The target is a DUF5678 domain-containing protein from Thermoprotei, and the sequence here may be one domain of it. The binder is a nanobody of 117 residues. Both chains are numbered sequentially as shown, not by an antibody scheme.

Target sequence: MNKKIVAIKNVDEKLYRKFKALAALKGLSLGEAFNQALSLWINMSERVKVIEYLAVEEEAEANRRVYRELEDSLLKNYKDKYIAIAKGKFLGVFESRDEALDAVKRLKPRHAIITKVEPKKPRVIELGMSLFEVVR

Starting nanobody: QVQLQESGGGLVQPGGSLRLSCAASGFTSSIAQERWYRQAPGEEREFVAFITTDTGLTNYADSVKGRFTISRDNGKNTLYLQMNSLKPEDTAVYFCVAITKTARESWGQGTQVTVSS

The two are predicted to dock like this:
Amino acid sequence: MNKKIVAIKNVDEKLYRKFKALAALKGLSLGEAFNQALSLWINMSERVKVIEYLAVEEEAEANRRVYRELEDSLLKNYKDKYIAIAKGKFLGVFESRDEALDAVKRLKPRHAIITKVEPKKPRVIELGMSLFEVVR
Amino acid sequence: QVQLQESGGGLVQPGGSLRLSCAASGFTSSIAQERWYRQAPGEEREFVAFITTDTGLTNYADSVKGRFTISRDNGKNTLYLQMNSLKPEDTAVYFCVAITKTARESWGQGTQVTVSS
């Protein structure tokens, strides 16, 4: 394993004193304790990203279920209109994509479906940390 | 099913005001969006305004913007259309419509609004 010397600015003095004291109590060098702290921090950060991804996918699956349940009725009654589904709810029928997007934005969802009602090929539109699935 | 009943129509002078009501009954928790339409004699139905249930988004036809206001009282399950600065061109039968969470429509029977000197 390659080891480096690094310099870090703006370290909190009280926090660093506690860190040194705990390393000494555990019989660890400062380098060993720092590597353990880095590993823990990286592991927790990766778990947060996985949790965020799973939350988006859960919300997306709820929205896809609603779309599948409604698809036949939408094609029958609202061809060429726009619809929006977010947070597992059908939000209404709209005359433009922009109106549908406005309704979705009010909920601040992780995922939404915004689509023109027509016979389809799906595509996904990503908006910041949110995904919008567009069925074409 | 959702049942809708309009009220509040009538005869009014130009420049006057009316408030239309649409009382909803039945499975009202299934409503996703509500709309007002109007139809003048010999003409096709015209969109007037909508409101979405869960997001409260409203929109209006250009011909009524600034004069009409759509709103809803969730406690009474009643949709309103406040119509101000009425013009003879606003004369029509006004219909309320509910679109359900299963993308189905229910229509009211309509209420007549007549704007005349």
């Amino acid at each position: 394993m390659n080891k480096k010397i690094v310099a870090i600015k703006n370290v909190d003095e009280k926090l660093y004193r506690k860190f040194k004291a705990l390393a000494a109590l555990k019989g660890l060098s400062l380098g060993e304790a720092f590597n353990q702290a880095l590993s823990l921090w990286i592991n927790m950060s990766e778990r947060v990203k996985v949790i965020e991804y799973l939350a988006v996918e859960e919300e997306a699956e709820a929205n896809r279920r609603v779309y599948r349940e409604l698809e036949d009725s939408l094609l029958k009654n609202y061809k060429d209109k726009y619809i929006a589904i977010a947070k597992g709810k059908f939000l209404g029928v709209f005359e433009s994509r922009d109106e549908a997007l406005d309704a979705v934005k009010r909920l601040k969802p992780r995922h939404a479906i915004i689509t023109k009602v027509e016979p389809k090929k799906p595509r996904v539109i990503e908006l910041g940390m949110s995904l919008f699935e567009v069925v074409r | 099913q959702v049942q809708l009943q309009e009220s509040g129509g009538g005869l009014v002078q130009p420049g006057g005001s009316l408030r239309l009501s649409c009382a909803a009954s039945g499975f009202t928790s299934s409503i996703a969006q509500e709309r007002w339409y109007r139809q003048a004699p010999g003409e096709e139905r015209e969109f007037v305004a909508f409101i979405t249930t869960d997001t409260g988004l409203t929109n209006y036809a250009d011909s009524v913007k600034g004069r009409f206001t759509i709103s809803r009282d969730n406690g009474k399950n009643t949709l309103y259309l406040q119509m101000n600065s009425l013009k003879p061109e606003d004369t029509a039968v006004y219909f309320c419509v509910a679109i359900t969470k299963t993308a189905r429509e229910s229509w009211g029977q309509g209420t007549q609004v007549t704007v005349s000197s």

Every structure and every effect on binding in these notes is computed, read from how a structure prediction model judges the interface; nothing here is measured.

The starting design sits on a target surface made of one strand, K89 to F94, flanked by helices. CDR1 meets the strand: A32 packs on the target's F90, the Q33 side chain hydrogen-bonds to the backbone of V93, and R35 does the same while forming a salt bridge with E95. CDR2 covers F94 and the helix residues E99, D102, A103 and R106, using F50, T52, T55, G56, L57 and N59. CDR3 reaches the other helix, where I99, A103 and E105 of the binder gather around the target's Y78. This is the first parent sequence, and each round compares a variant with the parent of the moment.

Round 1 makes T55->R/G56->E/N59->Y/E105->S, three changes in CDR2 and one in CDR3. The prediction is a large loss in binding, so the parent sequence stays. In the parent, the backbones of T55 and G56 both hydrogen-bond to the target's R106, N59 hydrogen-bonds to E99, and E105 hydrogen-bonds to Y78. The variant has no reliable modelled placement, so its new contacts are unknown. One possible contributor is R55, which brings a positive charge towards the positive R106, but the four changes cannot be separated.

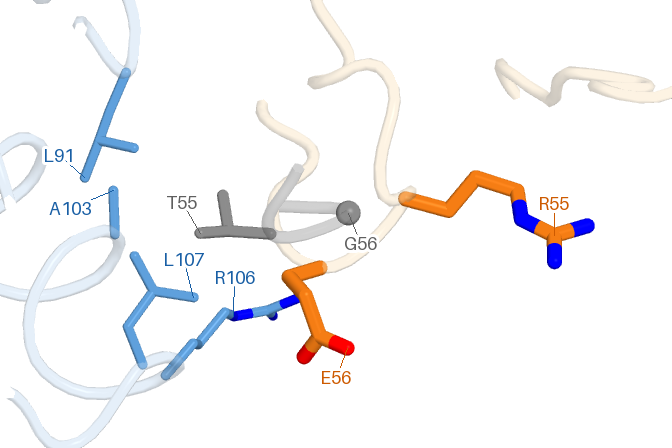
T55->R and G56->E laid onto the earlier design's pose, old side chains gray, new ones orange, and target residues L91, A103, R106 and L107 blue. Here and below, any dashes link polar atoms that lie close in one sampled model; the discussion ignores those that don't recur across predictions.

Round 2 makes R35->W/T55->V, one change in CDR1 and one in CDR2. Carrying them, the binder is predicted to bind far worse than the parent sequence, which is kept. R35 holds the backbone of the target's V93 and pairs with E95; T55 packs on R106 and L107. The model cannot settle the variant on the target. Tryptophan is bulky and uncharged, so it probably cannot replace arginine's pairing with E95, though the share due to V55 is unknown.

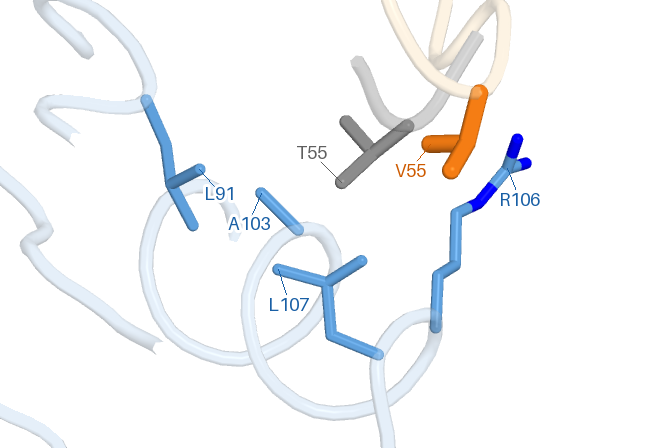
T55->V laid onto the earlier design's pose, with target residues L91, A103, R106 and L107.

Round 3 makes A32->E/T55->R/G56->F/A103->W, touching all three loops. Once these are in place, the binder is expected to grip the target more loosely than the parent does, and the parent is retained. A32 packs on the target's F90, and A103 nestles against L74, Y78 and F90. Both are small side chains among mostly greasy neighbors. A charge at 32 and a large ring at 103 may both suit that setting poorly, but with no dependable pose and four changes at once, this stays a guess.

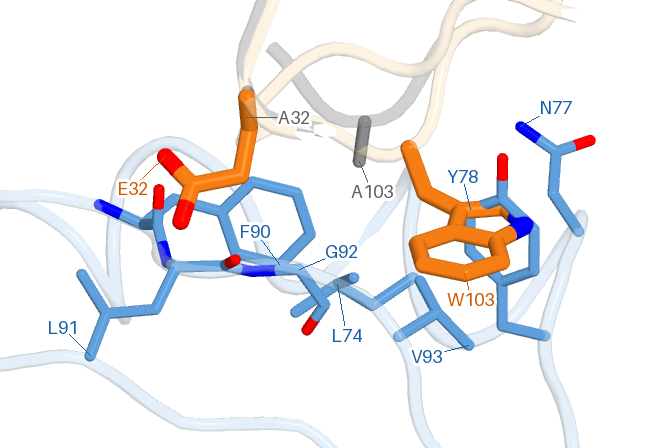
A103->W and A32->E laid onto the earlier design's pose, with target residues L74, N77, Y78, F90, L91, G92 and V93.

Round 4 makes a single change in CDR2, F50->Y. Carrying it, the binder is modelled as forming a stronger interaction with the target than the parent does, so Y50 is carried forward. F50 packs on the target's F94 and E99. Y50 keeps both contacts and adds a hydrogen bond to E99. The likely reason is simple: tyrosine keeps the aromatic ring and adds a hydroxyl that can bond with the acidic E99.

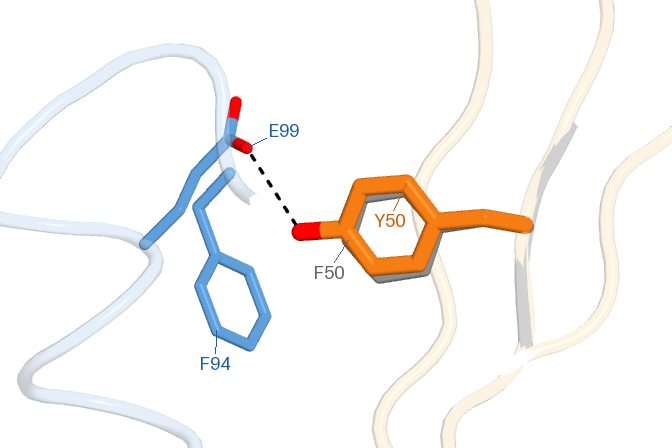
F50->Y beside target residues F94 and E99.

Round 5 makes A32->V/L57->K/I99->V/A103->L on the parent that now carries Y50. Predicted affinity drops sharply, and the parent sequence is unchanged. L57 packs on the target's D102, A103 and R106, I99 on Y78 and V93, and A103 on L74 and F90. The variant's own contacts cannot be read with any confidence. K57 puts a positive charge near R106, which may hurt, although D102 is also close by and three other changes share the blame.

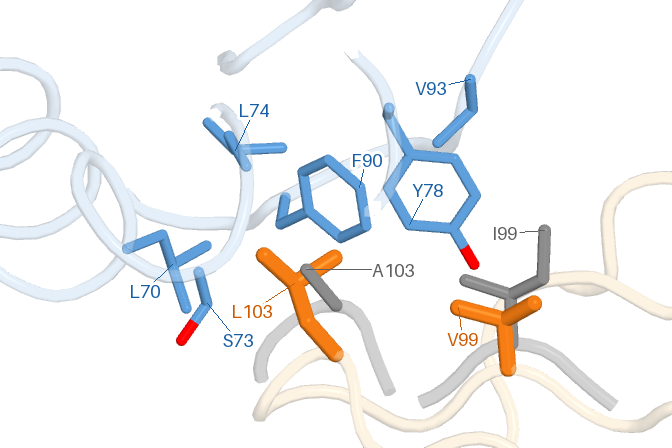
A103->L and I99->V, with target residues L70, S73, L74, Y78, F90 and V93.

Round 6 makes D54->S/G56->R, both in CDR2. The outlook is neutral: binding is predicted to be about the same, and neither change is carried forward. D54 lies only at the edge of the target's K89, and S54 does too. At 56, the backbone hydrogen bond to R106 survives the switch to arginine. That bond does not depend on the side chain, which fits the flat result.

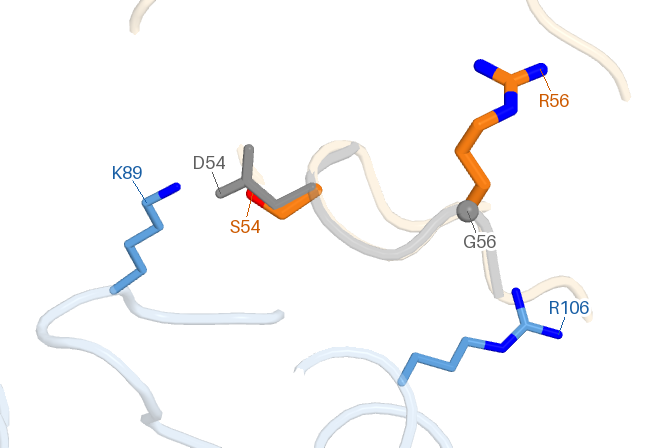
G56->R and D54->S, with target residues K89 and R106.

Round 7 returns to one of those positions alone, with D54->M. The prediction shows no real difference from the parent sequence, and D54 stays. Methionine does reach further than aspartate: it packs on the target's K89, L91 and L107, where D54 only grazes K89. The added contacts bring no predicted benefit, and the contact list does not say why.

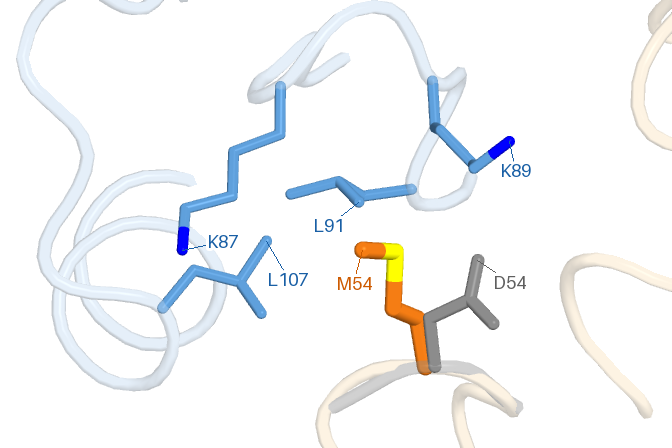
D54->M, with target residues K87, K89, L91 and L107.

Round 8 makes a single change in CDR2, T52->Y. Carrying it, the binder is predicted to bind far worse than the parent, so T52 remains. T52 packs on the target's F94, in the middle of the CDR2 contact. No believable arrangement emerges with Y52. Since this is the only change, the loss belongs to it, and the probable cause is size: a large ring replaces a small side chain.

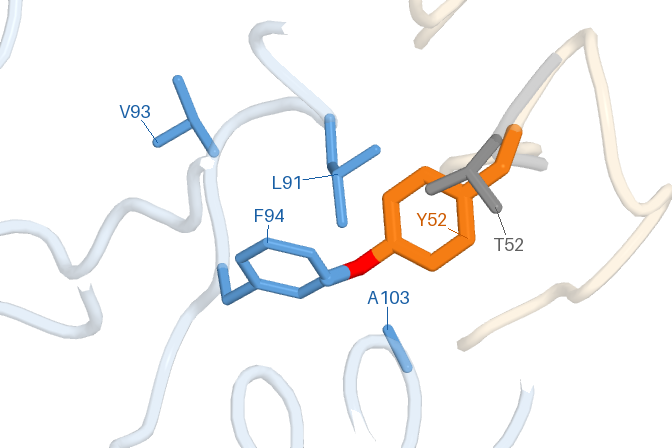
T52->Y, with target residues L91, V93, F94 and A103.

Round 9 makes Q33->L/K101->Y, one change in CDR1 and one in CDR3. The variant is expected to hold the target much more loosely than the parent sequence, which is kept. Q33 packs on the target's G92 and its side chain hydrogen-bonds to the backbone of V93; K101 only skims L70 and F90. The variant's pose is too uncertain to read. Leucine cannot make the glutamine's hydrogen bond, a plausible cause, but Y101 is not cleared.

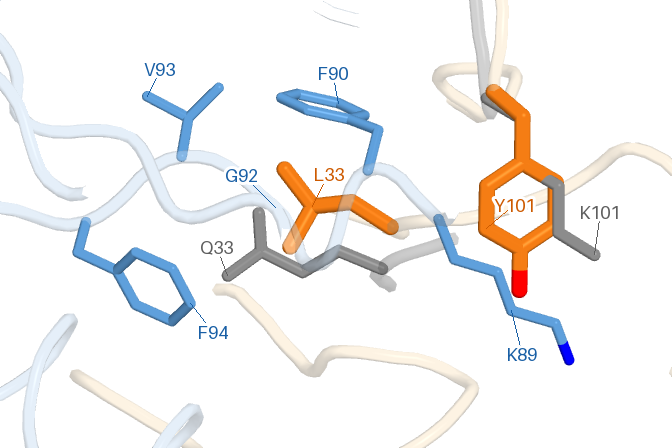
Q33->L and K101->Y, with target residues K89, F90, G92, V93 and F94.

Round 10 makes one change in CDR1, A32->D. The modelled interaction is much weaker than the parent's, and A32 is kept. A32 packs on the target's F90. With aspartate there, the model loses its confidence in how the two proteins meet. Nothing else changes, so the loss is D32's own, probably because it sets a negative charge against an aromatic ring.

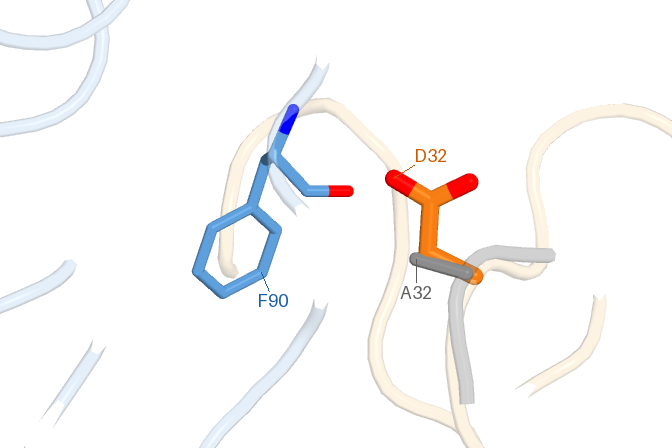
A32->D beside target residue F90.

Round 11 makes T52->F, again a single CDR2 change. Predicted affinity falls by a wide margin, and T52 stays in the parent sequence. The threonine's packing on the target's F94 has no clear replacement, since the variant is not placed reliably. Phenylalanine lacks the hydroxyl of the tyrosine tried in round 8, yet the result is equally poor. That points to bulk at 52, rather than polarity, as the likely problem.

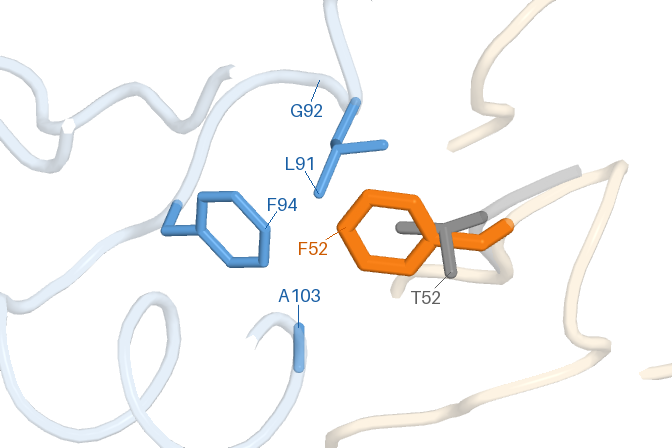
T52->F, with target residues L91, G92, F94 and A103.

Round 12 makes Q33->T/Y50->N/T55->Q/I99->L, spread over the three loops. The binding outlook is strongly negative, and none of the four is kept. The parent stands to lose the Q33 bond to the backbone of the target's V93, and Y50's packing on F94 with its hydrogen bond to E99. Again there is no usable pose. Asparagine has no aromatic ring to set against F94, which may matter, but the four effects are tangled together.

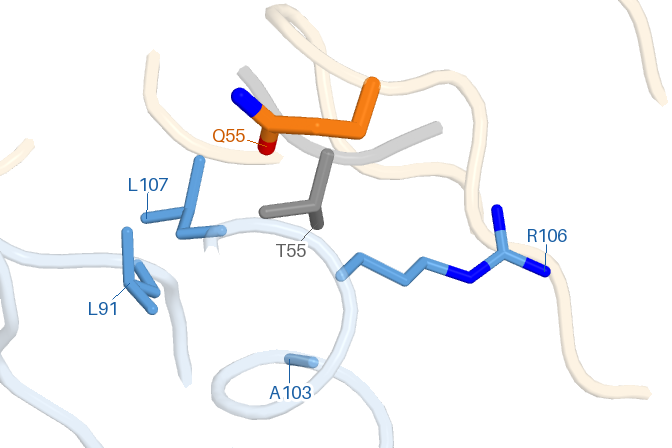
T55->Q laid onto the earlier design's pose, with target residues L91, A103, R106 and L107.

Round 13 makes T55->S/T102->R, one change in CDR2 and one in CDR3. The prediction is a gain, and both changes join the parent sequence. S55 keeps the backbone hydrogen bond to the target's R106 and the packing on R106 and L107, and adds A103. R102 lies loosely near E69, L70 and S73. Elsewhere, D54 gains a salt bridge with K89, while R35 loses its own with E95. An arginine close to the acidic E69 is a sensible charge match, but the pair is not tested apart.

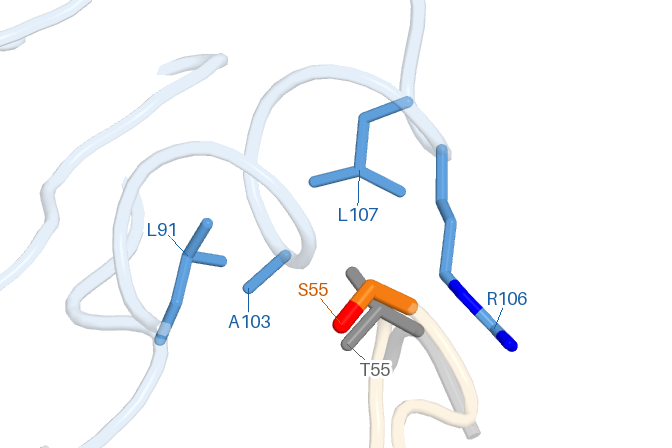
T55->S, with target residues L91, A103, R106 and L107.

Round 14 makes Y50->F/D54->E/S55->T/K101->R, so positions 50 and 55 return to their starting residues. Carrying all four, the binder is predicted to bind worse than the parent, which stands. E54 keeps the salt bridge with the target's K89, and the R101 side chain gains a hydrogen bond to the backbone of F90. Against that, F50 loses the hydrogen bond to E99, and the backbone of G56 loses its bond to R106. Losing the tyrosine hydroxyl probably contributes, in line with round 4.

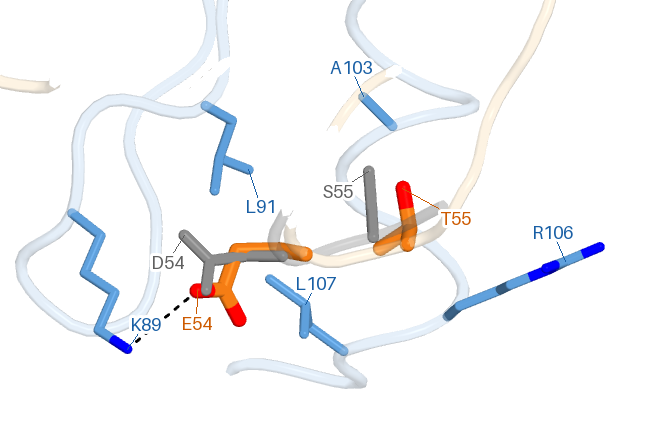
S55->T and D54->E, with target residues K89, L91, A103, R106 and L107.

Round 15 makes A32->S/G56->N, one change in CDR1 and one in CDR2. The binder is expected to grip the target far more loosely than before, and neither change is adopted. S32 still packs on the target's F90 and also touches L91. At 56, the backbone hydrogen bond to R106 disappears and N56 only brushes that residue; the S55 backbone bond to R106 goes too. The lost bonds fit a weaker CDR2 grip, though the drop looks larger than they alone explain.

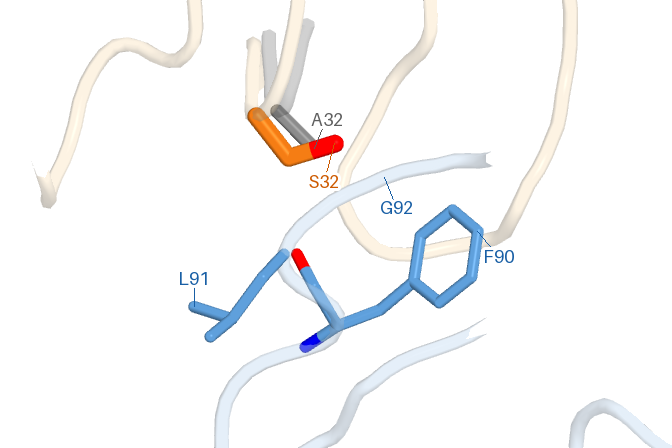
A32->S, with target residues F90, L91 and G92.

Round 16 makes D54->E/L57->Y/K101->G/A103->H, two changes in CDR2 and two in CDR3. The modelled interaction is stronger than the parent's, and all four are carried forward. E54 packs on the target's K89, L91 and L107. Y57 keeps D102, A103 and R106 but gives up F94. The backbones of G101 and R102 both hydrogen-bond to S73, while H103 trades packing on L74 and F90 for light contact with S73, N77 and Y78. Removing K101's positive charge from near K89 may help; the individual shares are unknown.

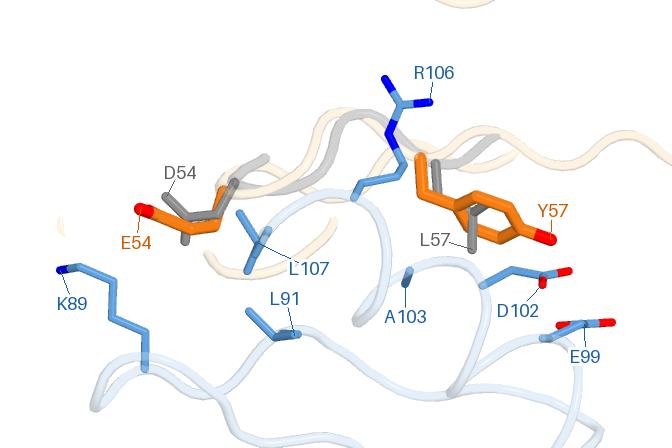
L57->Y and D54->E, with target residues K89, L91, E99, D102, A103, R106 and L107.

Round 17 makes Q33->I/R104->T, in CDR1 and CDR3. Predicted affinity goes down steeply, and the parent sequence is untouched. Q33 again supplies packing on the target's G92 and a side-chain hydrogen bond to the backbone of V93, while R104 lies loosely by N77 and Y78. The model offers no secure pose. Isoleucine, like leucine, cannot form that hydrogen bond, the likelier source of trouble, though T104 may contribute.

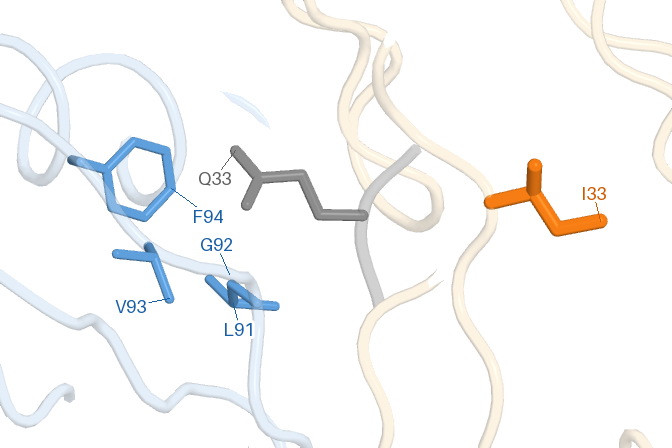
Q33->I laid onto the earlier design's pose, with target residues L91, G92, V93 and F94.

Round 18 makes S55->R/I99->L/T100->I/E105->Y, one change in CDR2 and three in CDR3. The binding outlook is strongly negative, and the parent sequence stays. S55 hydrogen-bonds through its side chain to the backbone of the target's A103 and through its own backbone to R106. I99 packs on Y78, and E105 hydrogen-bonds to Y78. The variant's placement is unreliable. Arginine at 55 again faces R106 with a like charge, a possible factor among four.

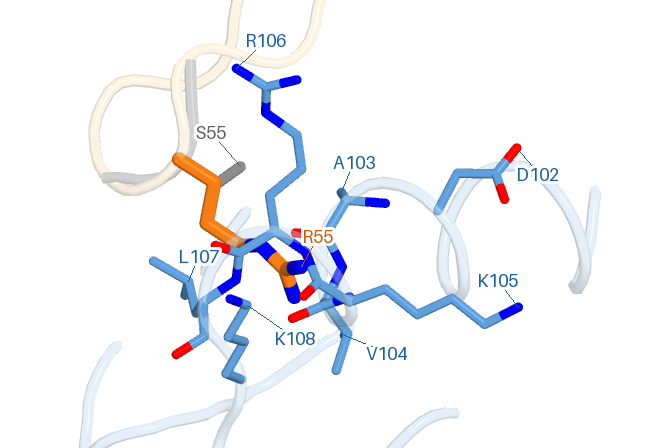
S55->R laid onto the earlier design's pose, with target residues D102, A103, V104, K105, R106, L107 and K108.

The best design overall is therefore the parent from round 16, carrying F50->Y, D54->E, T55->S, L57->Y, K101->G, T102->R and A103->H. It is predicted to bind far better than the starting design, and its modelled interface is confident. In it, R102 forms a salt bridge with the target's E69.

Final nanobody: QVQLQESGGGLVQPGGSLRLSCAASGFTSSIAQERWYRQAPGEEREFVAYITTESGYTNYADSVKGRFTISRDNGKNTLYLQMNSLKPEDTAVYFCVAITGRHRESWGQGTQVTVSS

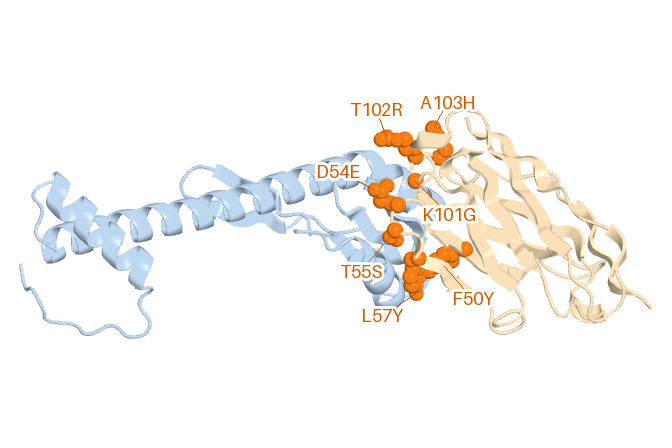
The whole final complex, target pale blue and binder pale orange, with the side chains that differ from the start as orange spheres.

For this target, the predictions favor a CDR1 that lies neatly along the strand. Position 32 wants something small and uncharged against the target's F90: aspartate alone is very costly, and glutamate, valine and serine all sit in losing combinations. Position 33 favors glutamine, whose side chain reaches the backbone of V93; leucine, isoleucine and threonine appear only in losing sets, so the case is strong but not isolated.

In CDR2, position 50 wants an aromatic ring with a hydroxyl, to pack on F94 and bond with E99. This is the clearest gain, since it is tested alone. Position 52 must stay small, as both large aromatics fail alone. Position 55 seems to want a small polar residue beside A103 and R106, with serine in the favored design; arginine, glutamine and valine appear only in losing groups. Position 54 is forgiving: serine and methionine change little, and glutamate appears in both a losing and a winning set. Tyrosine at 57 is favored only as part of a group.

In CDR3, the favored design has glycine at 101, arginine at 102 near E69, and histidine at 103, but none of these is proven alone. Keeping I99 and E105 near Y78 looks prudent, because every set that replaces either one loses. The main things to avoid are bulk at 52, a negative charge at 32, and, more tentatively, a positive charge at 55 facing R106.